# Design review of a minibinder for COQ7

The target is ubiquinone biosynthesis protein COQ7 from Pseudomonadota.

Target sequence: MPAAWLALPLALRQELRTDHAGEAGAVMIYRGVLALARDADLRAFAQHHLQTEQQHLALIEGVVPRAQRSRLLPLWRAAGWLTGALPALFGPRAVYATIEAVETFVDTHYAAQVVMIDALPPGEVPSAAQVPALRDLLETCRLDEVAHRDDARTRRGAAPVGVVARLWAAVVGSGSAAAVRVSRHI

Starting binder sequence: RRSKRERRRELRRLLERFVADVEARIRRKADSGELDDGEKDFALAMLRNFARFFSFVADNPEMLEYFLRD

Folding the sequences together gives this model.
Amino acid sequence: MPAAWLALPLALRQELRTDHAGEAGAVMIYRGVLALARDADLRAFAQHHLQTEQQHLALIEGVVPRAQRSRLLPLWRAAGWLTGALPALFGPRAVYATIEAVETFVDTHYAAQVVMIDALPPGEVPSAAQVPALRDLLETCRLDEVAHRDDARTRRGAAPVGVVARLWAAVVGSGSAAAVRVSRHI
Amino acid sequence: RRSKRERRRELRRLLERFVADVEARIRRKADSGELDDGEKDFALAMLRNFARFFSFVADNPEMLEYFLRD
């Protein structure tokens, strides 16, 4: 177990586990979209953001030791794939609405972790160099997710989405929150 | 040399062991109080839905790679 990992408070280690699970799921969201989407602009959107999520996953993998990652990763990957693939059957606007909902949750989740780091008592933080590097990593990931949300929102357009799409987005948001709560511990 | 049918059978056994191991871990975490009842119920429901998805994915090894990859 790396010494840098063991120096982190348990609460932060739990959050980082959720970040790994979340990024692994996000990669699969875009793979699910690409499995079924036929629209060229949607496919380009998904390919571009898939690359960003893969970069985030690689960065988080550098922080979270393999043994400390969620045991439910195959479930999170499957859930992610379905989260992207199912709305792709209904067209690009359904996918953009789905991504907007997911990235809104992820923004909030990463933002809360930056607040947690900034609030750590001095005796519970890693060396001064480790704290800024971890904070910068999480903030960079958050800002990229905000960019994904805004891109999806722009592509979705101003017209209202239907009731089914709104219910789906609510289910996705609630499911993401529940998965985070579970992945803190497993 | 293993046939395609033998590889599918082996894959199915591996997924069944995974499902059993994950269920046991969820229940242990709930028994210890690390998961509350709502978190336990959600995790078990996700596991049950994953198991139902199992046969669809088990017939497509390329899709399984996406889910089981580290």

All structures and binding outcomes here are computed predictions, with nothing measured in an assay.

## F to N at position 50, F to I at position 67

Predicted affinity for this variant of the binder goes down sharply against the starting design, the first incumbent. The candidate has no reliable pose. In the incumbent, F50 in helix 2 rests on target P74, L75 and A78, while F67 in helix 3 meets target M28, R77, A78 and W81. Polar asparagine probably suits the first patch poorly, though the paired swaps cannot be judged separately.

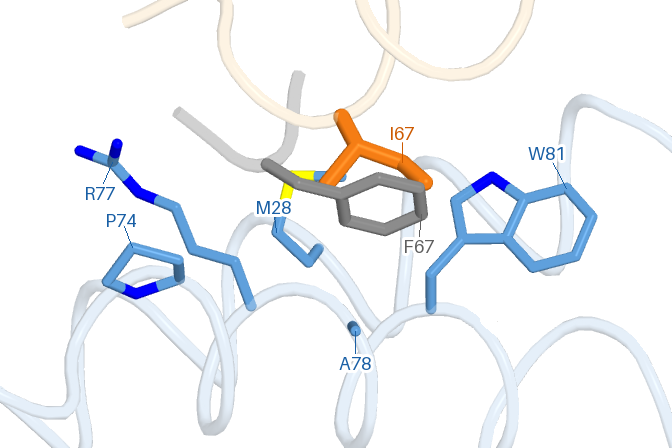
F to I at position 67 near target M28, R77, A78 and W81, with the old side chain gray, the new one orange and target residues blue. Dashes in these pictures mark polar contacts in a single prediction; some don't hold up in repeat predictions, and the text doesn't count them.

## L to Q at position 68, R to D at position 69

These swaps are strongly destabilizing for predicted binding, leaving the placement uncertain. Binder L68 originally touches target P74, and binder R69 makes a backbone hydrogen bond to target R77. Aspartate keeps that backbone but favors helices less, so a frayed helix 3 is one possible cause.

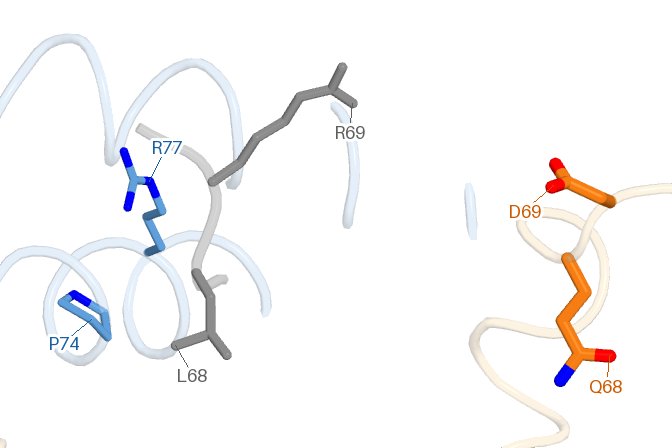
L to Q at position 68 and R to D at position 69, laid onto the earlier pose near target P74 and R77.

## D to N at position 21, L to K at position 35, F to H at position 53, R to H at position 69

With the incumbent as reference, predicted affinity decreases steeply and no dependable pose emerges. Binder D21 has no lasting target contact, but the loop residue L35 lies against target H185 and I186, and binder F53 against target A78. Making both nonpolar contacts more polar may be costly, and the binder's backbone partner for target R77 changes too.

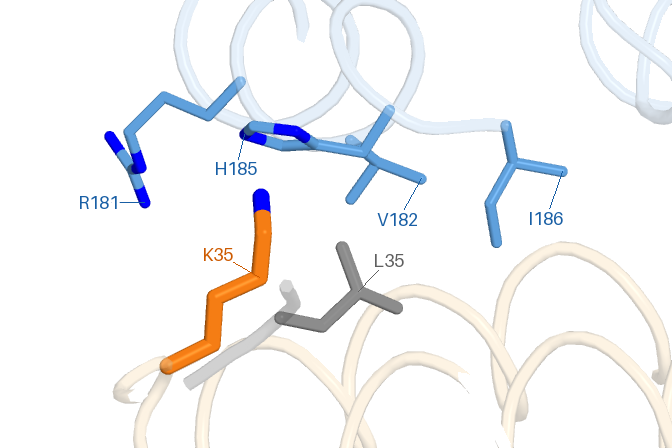
L to K at position 35, laid onto the earlier pose near target R181, V182, H185 and I186.

## E to Y at position 39, F to I at position 42

Predicted affinity for this candidate falls a long way, and its position is unresolved. In the incumbent's helix 2, E39 sits against target R181, and F42 spans target W76, A178, A179 and V182. The swaps remove an acid beside an arginine and shrink a broad nonpolar contact, and either could matter.

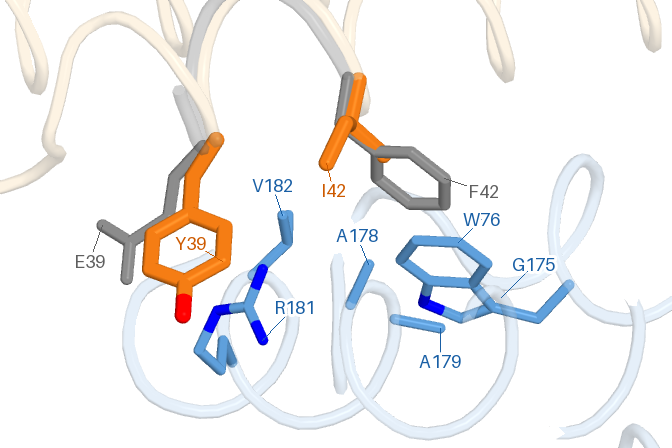
E to Y at position 39 and F to I at position 42, laid onto the earlier pose near target W76, A178, R181 and V182.

## D to A at position 21, E to V at position 39

The verdict is a large destabilization of predicted binding, with no trustworthy pose. Of the two binder residues, only E39 steadily touches the target. Losing its negative charge beside target R181 is the likelier explanation, although an indirect role for D21 remains possible.

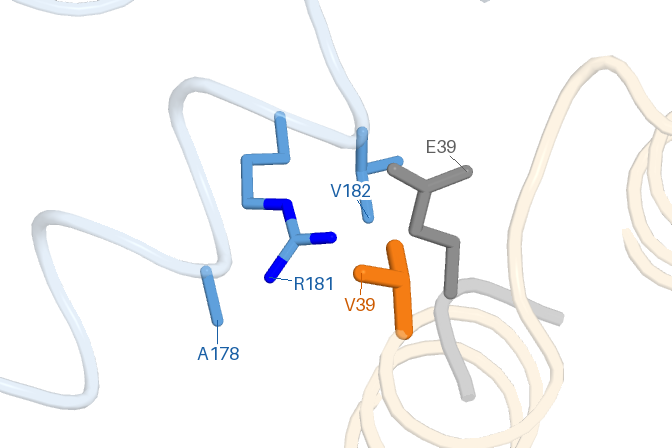
E to V at position 39 near target A178, R181 and V182.

## F to M at position 67, L to Q at position 68

Relative to the incumbent, modelled affinity decreases greatly, and the binder cannot be placed with confidence. Methionine keeps position 67 nonpolar beside target M28 and W81, whereas glutamine puts a polar group by target P74. Both candidates carrying Q68 fare badly, which casts suspicion on it without isolating it.

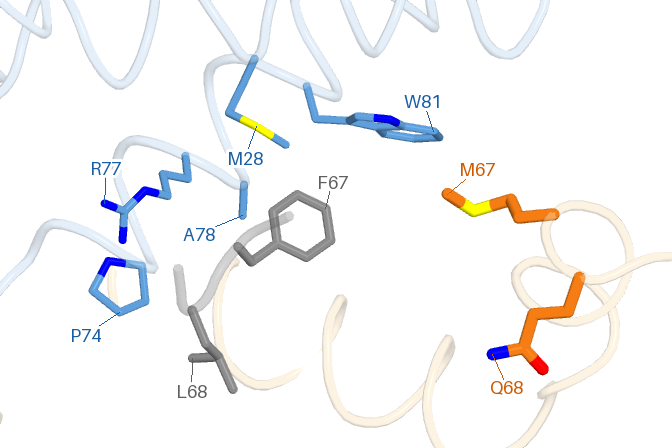
F to M at position 67 and L to Q at position 68, laid onto the earlier pose near target M28, P74 and W81.

## F to Y at position 18, D to Y at position 70

Predicted affinity for this variant goes up, and it becomes the incumbent, carrying both swaps forward. Binder Y18 in helix 1 keeps the old ring's contacts with target P74 and L75 and adds a hydrogen bond to the backbone of target R71. At the binder's tail, Y70 trades the aspartate's salt bridge with target R66 for packing against target R77. A hydroxyl added without sacrificing the ring plausibly helps, but either tyrosine could supply the gain.

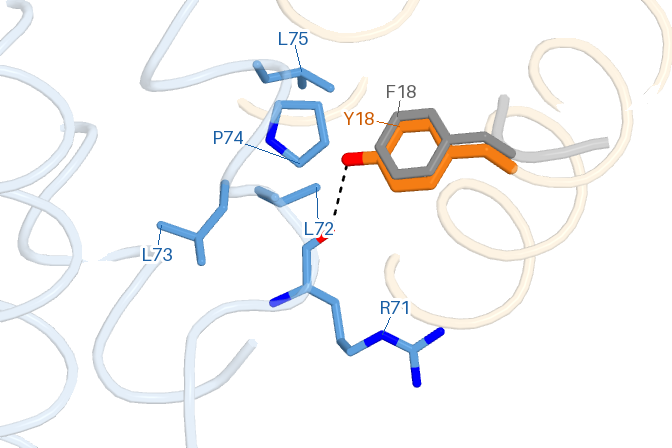
F to Y at position 18 near target R71, L72, P74 and L75.

## L to R at position 35, M to F at position 46

This pair is heavily destabilizing for computed binding and yields no credible pose. Arginine brings charge to the binder's contact with target H185 and I186. In helix 2, a rigid ring replaces the flexible M46 against target W76 and may crowd it.

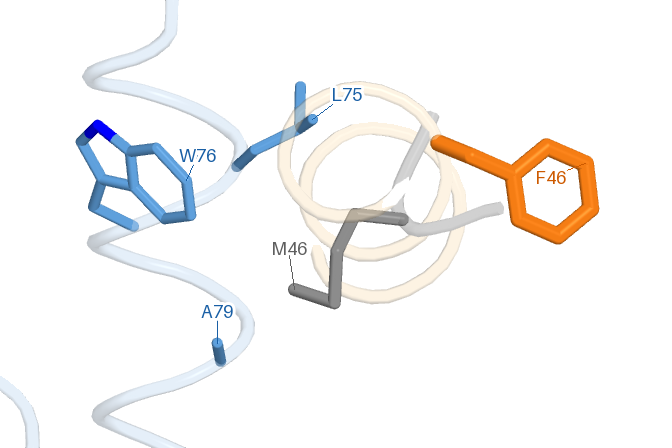
M to F at position 46, laid onto the earlier pose near target L75, W76 and A79.

## I to Y at position 26, L to M at position 35

Predicted affinity decreases sharply from the incumbent's level, leaving no clear placement. Binder I26 and L35 both originally touch target I186. Methionine is still nonpolar, so the trouble may be shape, whether from the bulky tyrosine or the loss of leucine's branch.

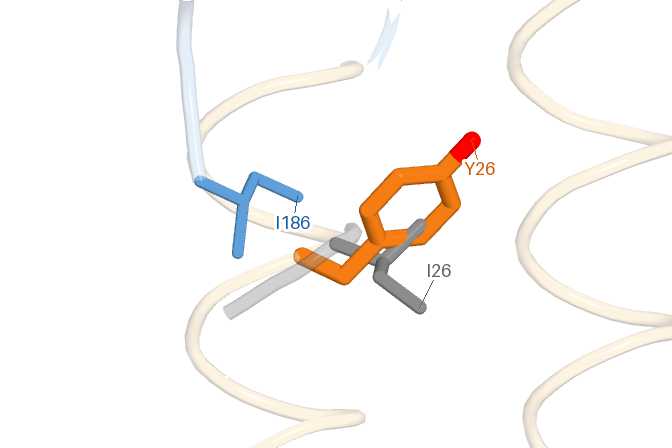
I to Y at position 26, laid onto the earlier pose near target I186.

## R to Q at position 25, F to L at position 67

Predicted affinity for this candidate stays about the same, and the incumbent remains. Binder R25 holds its positive charge close to target R71, whereas Q25 keeps the packing and forms a hydrogen bond. Binder L67 retains target R77 and A78 but loses M28 and W81, and binder I26 slips off target I186. Gains and losses may cancel, or both may be small.

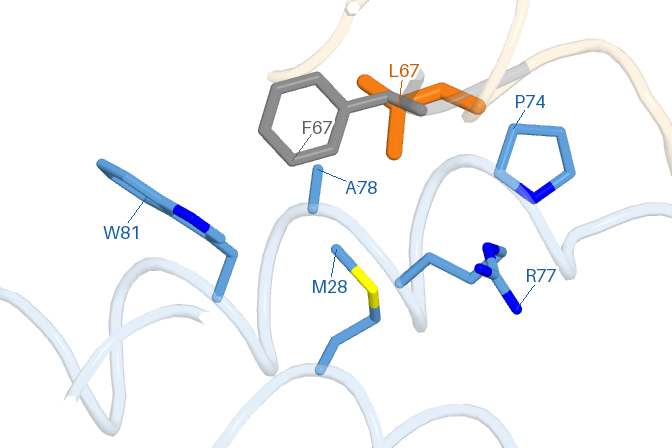
F to L at position 67 near target M28, R77, A78 and W81.

## E to L at position 39, A to L at position 43

These swaps strongly destabilize predicted binding. The incumbent's E39 forms a salt bridge with target R181, which L39 gives up to touch target V182. Binder L43 meets V182 too, as the alanine did. Meanwhile, binder I26 loses target I186, and binder L35 loses both H185 and I186. The two leucines probably crowd this area while removing a useful charge pair.

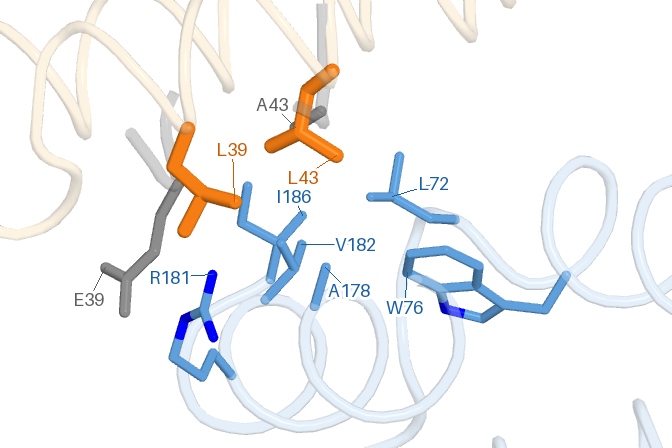
E to L at position 39 and A to L at position 43 near target R181, V182 and I186.

## V to Y at position 22, R to E at position 25, A to L at position 43, Y to F at position 66

Against the incumbent, expected affinity decreases greatly, with no convincing pose. Binder E25 could in principle pair with target R71. However, larger side chains replace binder V22 against target L72 and binder A43 against target V182, so crowding is plausible. Binder Y66, beside target M28 and R31, also loses its hydroxyl.

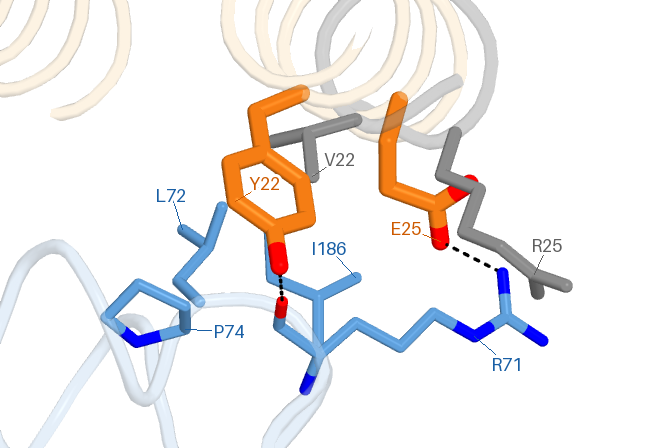
V to Y at position 22 and R to E at position 25, laid onto the earlier pose near target R71 and L72.

## F to Q at position 42, F to V at position 67, L to M at position 68, Y to L at position 70

Predicted affinity for this variant is roughly unchanged, so the incumbent stays. The pose shifts, and binder Q42 hydrogen bonds to target R181 in place of the ring's packing on W76, A178 and A179. Binder V67 and M68 make no steady contact, but L70 moves from target R77 to M28 and W81, formerly covered by binder F67. Binder M46 picks up target A179 and V182. Neighbors apparently compensate for the two missing phenylalanines.

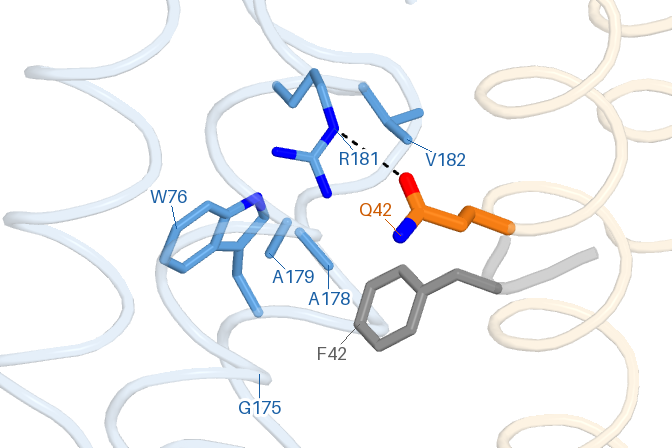
F to Q at position 42 near target W76, A178, A179 and R181.

## V to M at position 22, R to Q at position 25, A to V at position 43, F to M at position 54

The set is stabilizing for predicted binding, and all four swaps enter the new incumbent. Binder M22 keeps target L72 and also reaches R71, where binder Q25 again replaces a like-charge encounter with a hydrogen bond. Binder V43 stays on target V182, which binder L35 now touches instead of I186. Position 54 has no steady target contact with either residue. Modest growth at positions 22 and 43 may fill space without crowding, though no swap can be credited alone.

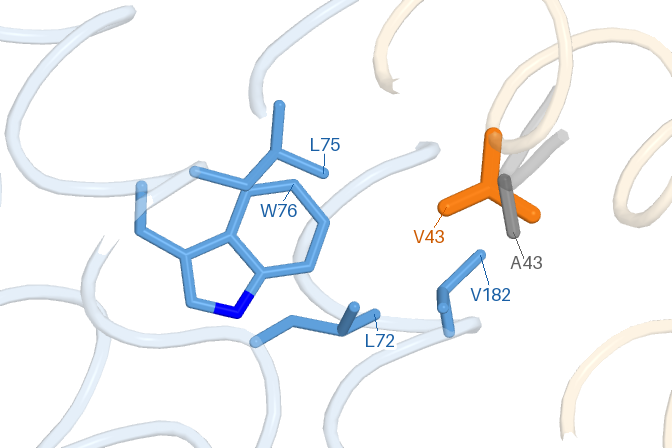
A to V at position 43 near target L72, L75, W76 and V182.

## F to T at position 42, M to I at position 46, F to V at position 50, F to I at position 53

Compared with the incumbent, predicted affinity decreases, and these swaps are dropped. Binder T42 keeps target A178 but loses G175, I46 keeps L75 but loses W76, and I53 keeps L82 but loses A78 and W81. Binder V50 gives up target P74 while gaining A79 and L82. Four beta-branched residues probably cover this surface less fully and may weaken helix 2.

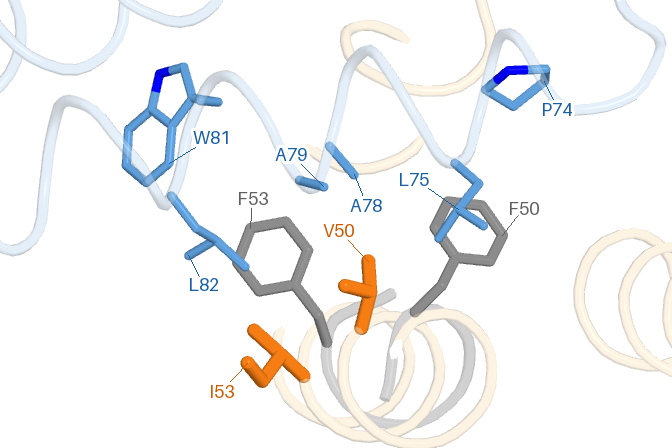
F to V at position 50 and F to I at position 53 near target P74, L75, A78, W81 and L82.

## The final design and what the target wants

The best design carries Y18, M22, Q25, V43, M54 and Y70. Its predicted binding is far better than the start's, and its interface is modelled with confidence.

Final binder sequence: RRSKRERRRELRRLLERYVADMEAQIRRKADSGELDDGEKDFVLAMLRNFARFMSFVADNPEMLEYFLRY

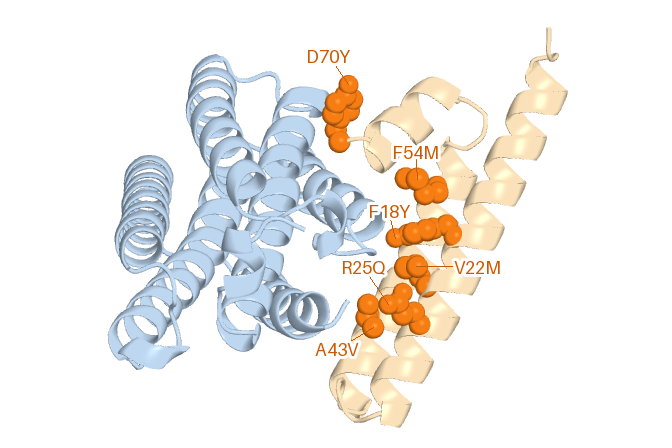
The final complex, with the target pale blue, the binder pale orange and side chains that differ from the start as orange spheres.

The predictions favor broad nonpolar coverage of the target helix from P74 to L82, supplied by binder M46, F50 and F53. Binder positions 42 and 67 are more adaptable: glutamine at 42 and leucine or valine at 67 appear in candidates that hold level. At target R71 and L72, the favored combination is Y18 and Q25 for hydrogen bonds with a flexible M22 for packing. Binder Y70 ends with a backbone hydrogen bond to target R77.

Along the target's C-terminal stretch, the predictions favor acidic binder E39 against R181, compact V43 against V182, and I26 and L35 around H185 and I186. They argue against replacing L35 or E39, and against tyrosine at 22 or 26, leucine at 43, asparagine at 50 and glutamine at 68. Each of these warnings comes from combined swaps, so the individual causes remain inferred.